User: The target is an HTH marR-type domain-containing protein from Rhodospirillales.

Target sequence: MSDVKLHVGTAEDMAKRFAEAWHKAEQGQDVQESHLTFLDLDSLLAALTNKRMELLRHLHQQPARSVAALARGLGRDYKRVHEDVDALAQLGLIERNKTMVRVTVDEIQASLRL

Starting minibinder sequence: MNLREKMKRALELFIKLVNGEASEEEIEELREVVREAIEEAKKSKDPTERGFEGYLYSFLLFLAAQ

Predicted complex (target, then binder):
């Protein structure tokens, strides 16, 4: 598993971070951190709601065999959990296939410049 | 193209897009290459390549907001 650092920033920030990581990889340096940049704070907060963070913490401790099993473990409605899993998977924070649902990172850090 | 080549192409196209220089065809190529790179990075045995998922998802989030 790896760590992810969340940012609110510009498309130029996205390109700069990618280019810096790319340069390190070309030099054979280890690129252990991933960086996910949102265009504004509202988008970040909409993506990482309290319910979705609770889901991530639960799933990190107890990987699930399916979204249905995860919903039962959380005591939450299946459709709502499925929506949360889909959204988090589109951010790369959850990986799922036919046999498992798991969190991809151990730690989420946020860096917000004022 | 291999994964490393796709990532380099994605960066080049993204920079063009940010500079207002990308054609419609280049924007569509960017979407396709980013989606492909994400799927390939997920499968990669190289931890460095897997680490690029977040950077690639950032590009995808930007494209979705356009």

Model: All structures and binding outcomes here come from computer prediction, not measurement.

User: What does F59A do to the starting design?

Model: It is expected to enhance affinity, and this becomes the working design. In the binder's third helix, Phe59 lies against the target's Met14 and Phe18, whereas alanine only grazes Met14. Other contacts shift, with binder Leu11 reaching target Trp22 and binder Phe52 reaching target Val31. Removing the ring may let the helices settle differently.

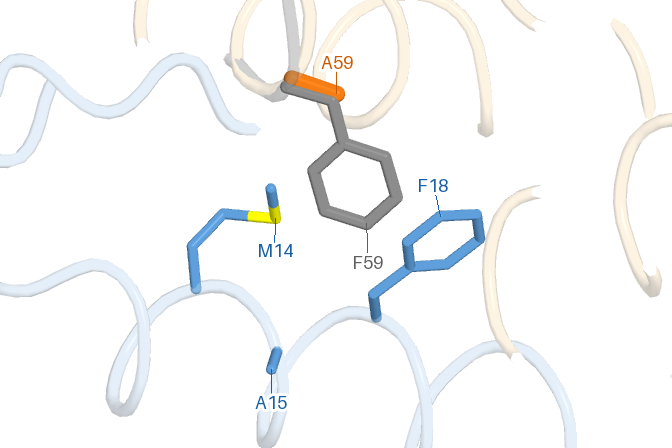
F59A beside target Met14, Ala15 and Phe18, with the old side chain gray, the new one orange and target residues blue. Here and below, any dashes link polar atoms that lie close in one sampled model; a bond that most other predictions lack is treated as absent in the text.

User: What about P47L?

Model: Computed binding goes up, so the change is kept. Pro47, in the third helix, rests on the target's Gln32, while leucine only brushes Val31 and Gln32. These contacts don't explain the gain.

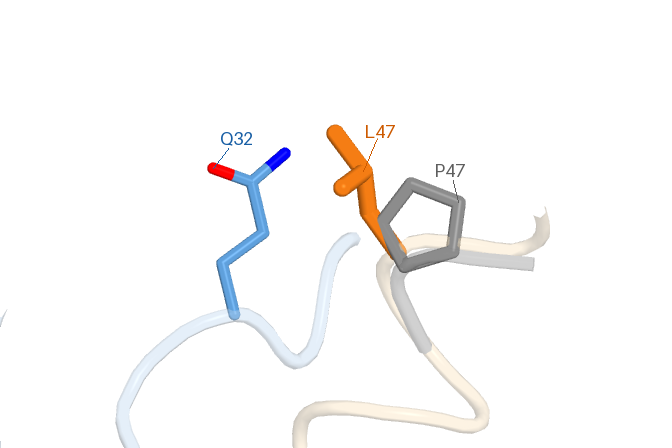
P47L near target Gln32.

User: How does Y55Q fare?

Model: It is expected to reduce affinity sharply, so Tyr55 stays. This third-helix ring fits among the target's Arg17, Phe18, Ala21 and His35, and its backbone forms a hydrogen bond with that of His35. Glutamine retains only the Phe18 contact. A flexible, polar side chain is probably a poor substitute for a broad ring bridging the target's helix and strand.

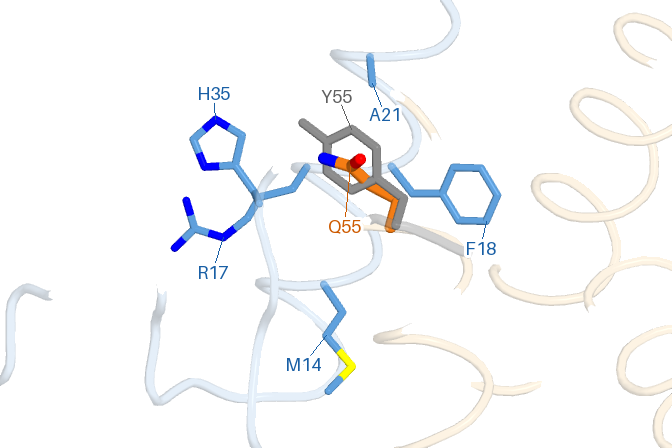
Y55Q with target Met14, Arg17, Phe18, Ala21 and His35.

User: And L11F/F52S?

Model: Computed binding falls steeply, and the pair is dropped. Leu11, in the binder's first helix, covers the target's Phe18, Ala19 and Trp22. Phe52, in the third, meets the target's Phe18, Ala21, Trp22, Ala25 and Val31. The changed binder has no reliably predicted placement, so its contacts can't be read. Crowding at 11 or lost hydrophobic surface at 52 could be responsible.

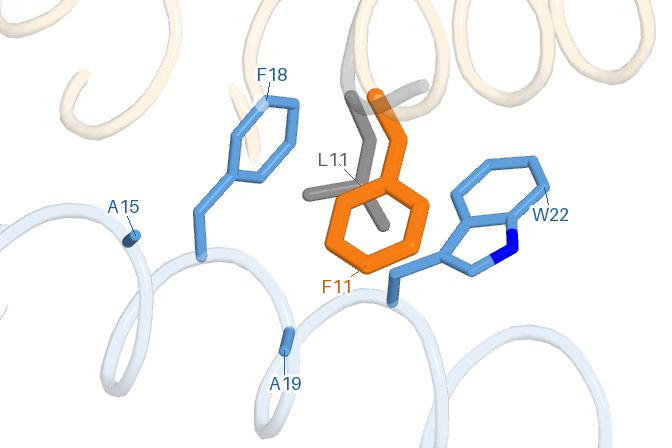
L11F with target Ala15, Phe18, Ala19 and Trp22.

User: What happens with F14Y/S58N?

Model: This pair is expected to hurt badly, and neither change is kept. In the first helix, Tyr14 preserves phenylalanine's contacts with target Ala11, Met14 and Ala15 and adds a hydrogen bond to the Ala11 backbone. In the third, Asn58 keeps serine's bond to the target's Thr37 backbone and also touches Leu36. However, binder Gly54 and Tyr55 lose their backbone bonds to target Ser34 and His35. The fit along that strand may be disturbed, though neither change can be singled out.

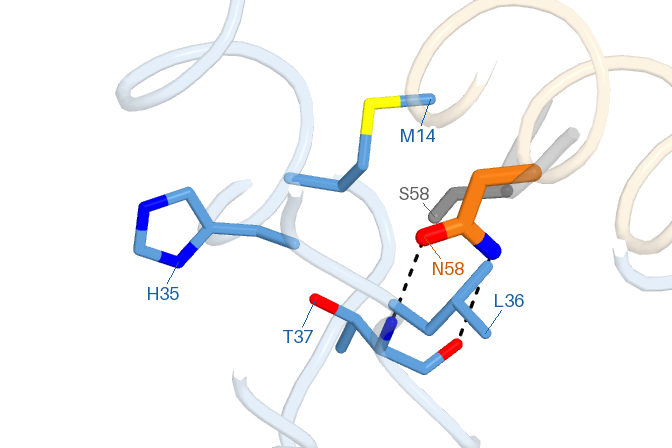
S58N with target Met14, His35, Leu36 and Thr37.

User: Does A65N make a difference?

Model: Computed binding goes down, so Ala65 remains. Near the end of the third helix, both side chains just skim the target's Leu39, leaving the contacts uninformative. Asparagine's weaker preference for helices is one possible cause.

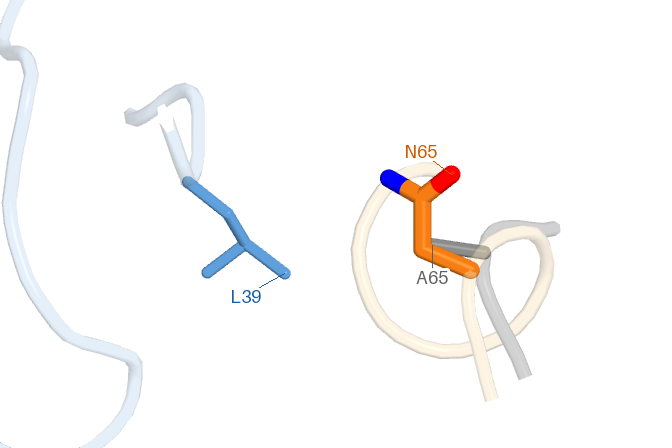
A65N near target Leu39.

User: What about A59I?

Model: Predicted affinity holds level, and the working design keeps alanine. Isoleucine reaches the target's Phe18, while binder Ser58 loses its packing against target Thr37. Since isoleucine is tolerated, the earlier gain at 59 seems to owe more to removing phenylalanine than to needing a tiny residue.

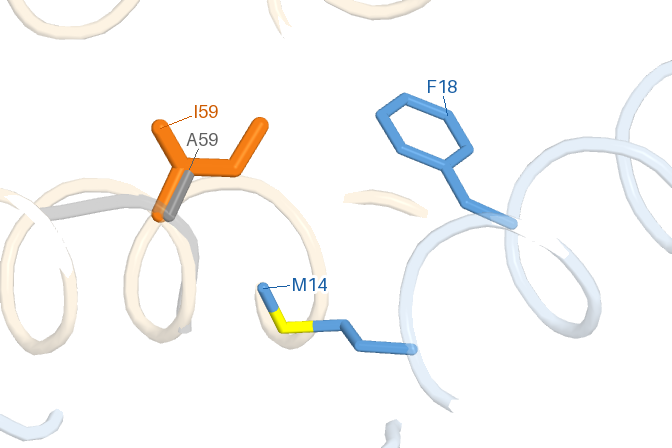
A59I with target Met14 and Phe18.

User: How does M7Q/F14L do?

Model: It is expected to help, and both first-helix changes enter the working design. Gln7 lies against the target's Trp22, as methionine does. Leu14 holds on to target Met14 and Ala15 but gives up Ala11. Meanwhile, binder Val18 gains contact with target Ala15, and binder Leu56 with target Phe18. A smaller residue at 14 may let its neighbors come closer, but the credit belongs to the pair.

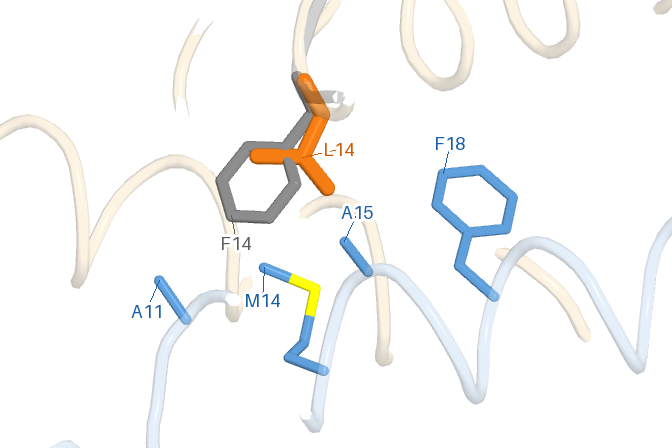
F14L with target Ala11, Met14, Ala15 and Phe18.

User: And L14V/Y55F?

Model: Computed binding is essentially unchanged, so the working design stands. Val14 touches the same target residues as leucine, Met14 and Ala15. Phe55 preserves tyrosine's contacts, including the backbone bond to target His35, and adds Met14. Set beside the glutamine result, this suggests that the ring matters more than the hydroxyl at 55, although the two changes could offset each other.

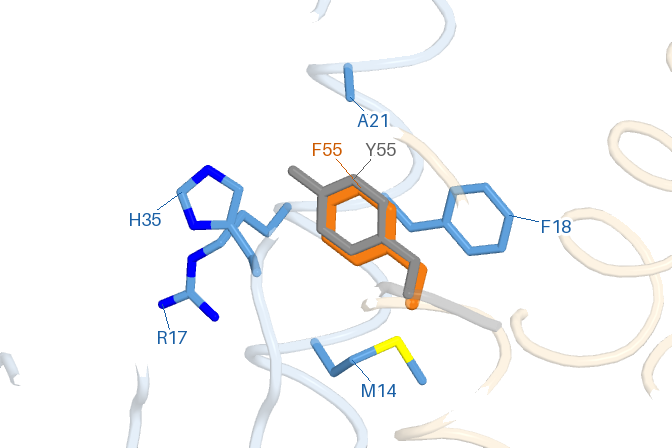
Y55F with target Met14, Arg17, Phe18, Ala21 and His35.

User: What does F52L do?

Model: A large loss of affinity is predicted, and Phe52 stays. Leucine still meets the target's Ala21 and Trp22 but misses Phe18 and Val31. The backbone bonds from binder Gly54 and Tyr55 to the target strand also disappear, and a new salt bridge between binder Arg50 and target Glu95 does not make up the loss. Being hydrophobic is apparently not enough here, as the site seems to need a ring's breadth.

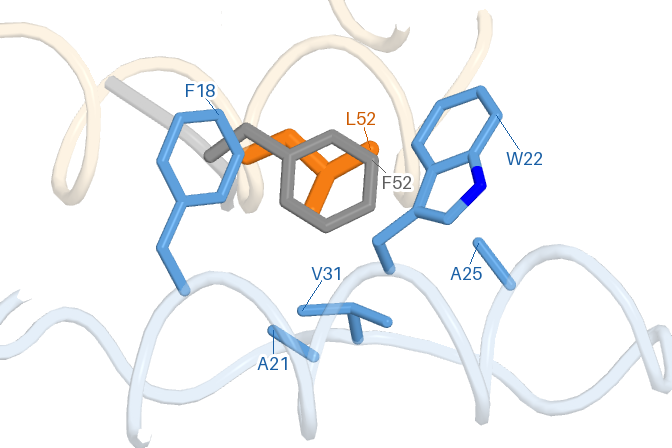
F52L with target Phe18, Ala21, Trp22, Ala25 and Val31.

User: What comes of G51A?

Model: It is expected neither to help nor to hurt, so glycine is retained. The added methyl group in the third helix turns a glancing approach into packing against the target's Val31 and Gln32. In exchange, binder Phe52 loses target Val31, and binder Gly54 loses its bond to target Ser34. The gains and losses may cancel.

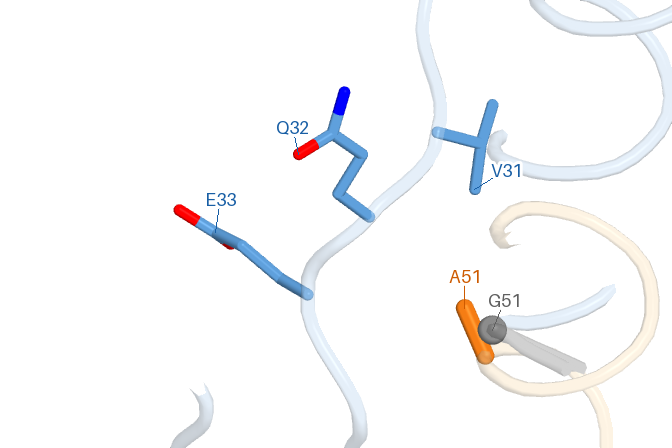
G51A with target Val31, Gln32 and Glu33.

User: What if proline returns, with L47P?

Model: Computed binding hardly moves, and Leu47 stays. In the working design, leucine now rests on the target's Gln32, whereas proline only grazes Val31. Leucine's earlier advantage doesn't reappear, so it may depend on the rest of the binder.

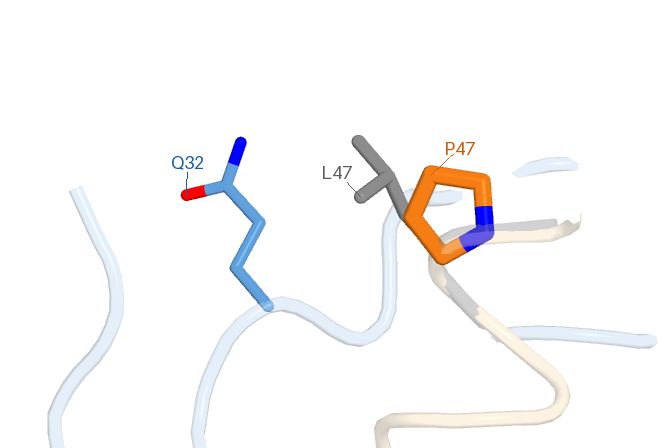
L47P near target Gln32.

User: How about S58D?

Model: This change is expected to enhance affinity and joins the working design. Like serine, aspartate hydrogen-bonds to the target's Thr37 backbone and touches Met14, but it adds a second bond to Thr37 and packs against His35 and Leu36. Binder Leu61 also gains target Leu36, although binder Thr48 loses a bond to target Val31. The carboxylate's two accepting oxygens plausibly give a firmer hold on the strand.

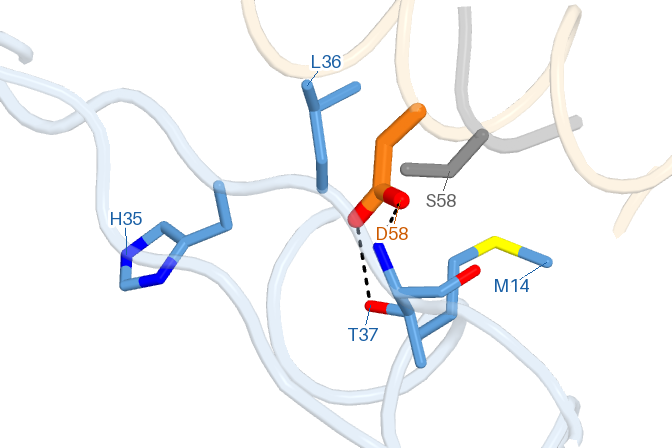
S58D with target Met14, His35, Leu36 and Thr37.

User: And F52Y?

Model: Predicted affinity stays about the same, so phenylalanine is kept. Tyrosine still spans the target's Phe18, Trp22, Ala25 and Val31, losing only Ala21, and its hydroxyl makes no hydrogen bond to the target. This supports the idea that an aromatic ring is what counts at 52.

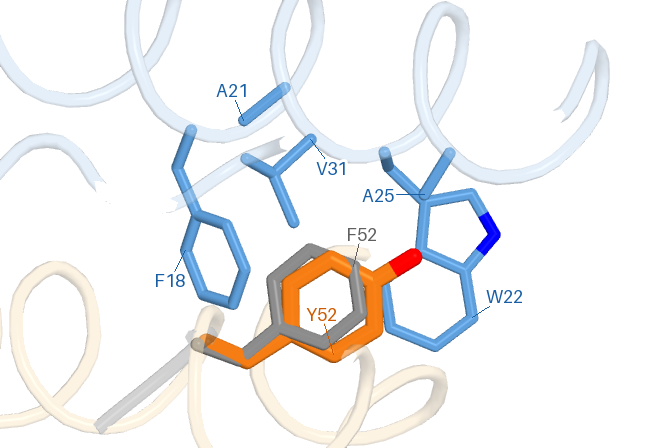
F52Y with target Phe18, Ala21, Trp22, Ala25 and Val31.

User: What does L14V do by itself?

Model: It is expected to hurt, and Leu14 remains. Valine keeps the target's Met14 and Ala15 and even adds Phe18, but binder Leu56 loses Phe18 and binder Val18 shifts from target Glu12 to Ala15. The shorter, branched side chain may suit this helix less well. Its neutral showing alongside Y55F could reflect compensation, or the serine then present at 58.

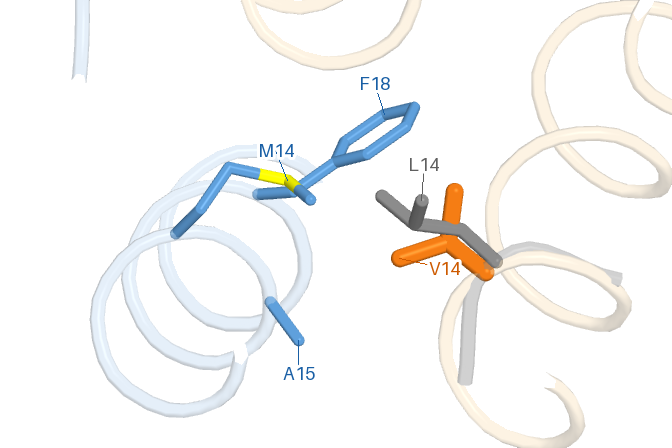
L14V with target Met14, Ala15 and Phe18.

User: How does Y57L fare?

Model: Computed binding drops, so Tyr57 is retained. From the third helix, its ring covers the target's Gln90, Leu91 and Gly92, where a helix ends. Leucine reaches only Leu91, and binder Asp58 and Leu61 lose contact with target His35 and Leu36, respectively. A flat ring probably covers this patch better.

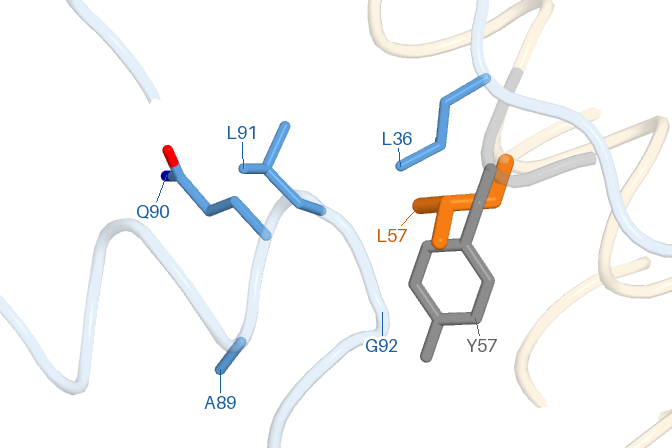
Y57L with target Leu36, Ala89, Gln90, Leu91 and Gly92.

User: What about L61M?

Model: It is expected to reduce affinity and is not adopted. Late in the third helix, Leu61 sits among the target's Leu36, Phe38 and Leu91. Methionine keeps all three and adds Thr37, so the local contacts don't account for the decline. Its more flexible chain may cost more to hold in place.

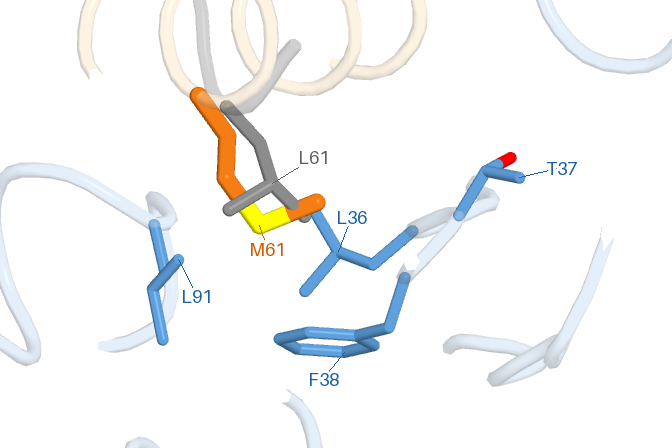
L61M with target Leu36, Thr37, Phe38 and Leu91.

User: Which design is best overall?

Model: The one carrying M7Q/F14L/P47L/S58D/F59A. Its computed binding is far better than the starting design's, and its interface is predicted with confidence.

Final sequence: MNLREKQKRALELLIKLVNGEASEEEIEELREVVREAIEEAKKSKDLTERGFEGYLYDALLFLAAQ

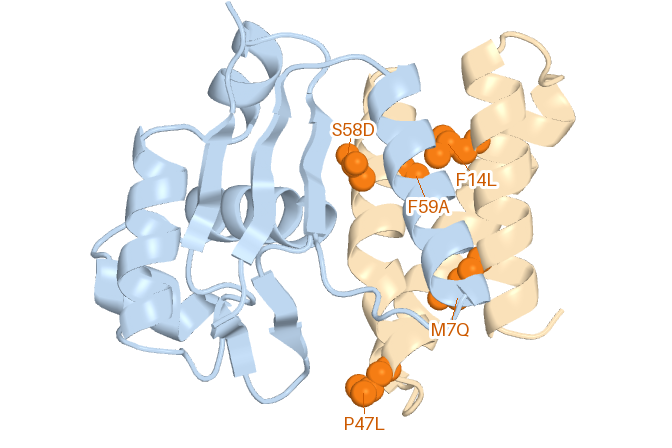
The final complex, with the target pale blue, the binder pale orange and side chains that differ from the start as orange spheres.

User: What does this target want from a binder?

Model: The predictions favor broad hydrophobic coverage of the target helix bearing Met14, Phe18 and Trp22, together with hydrogen bonding to the neighboring strand. Aromatic rings at binder positions 52 and 55 appear central. Phenylalanine or tyrosine serves at 52, and probably at 55. Aspartate is favored at 58, facing target Thr37, with Tyr57 and Leu61 covering the patch around target Leu91.

In the binder's first helix, Leu11 lies across target Phe18 and Trp22, and leucine is preferred to valine at 14. Gln7 is supported only as part of a pair. Alanine or isoleucine suits 59, while the preference at 47 is uncertain.

The predictions argue against leucine at 52 or 57, glutamine at 55, phenylalanine at 59, methionine at 61 and asparagine at 65, as well as the pairs L11F/F52S and F14Y/S58N. They also caution against adding local contacts at the expense of the fit along the target's strand.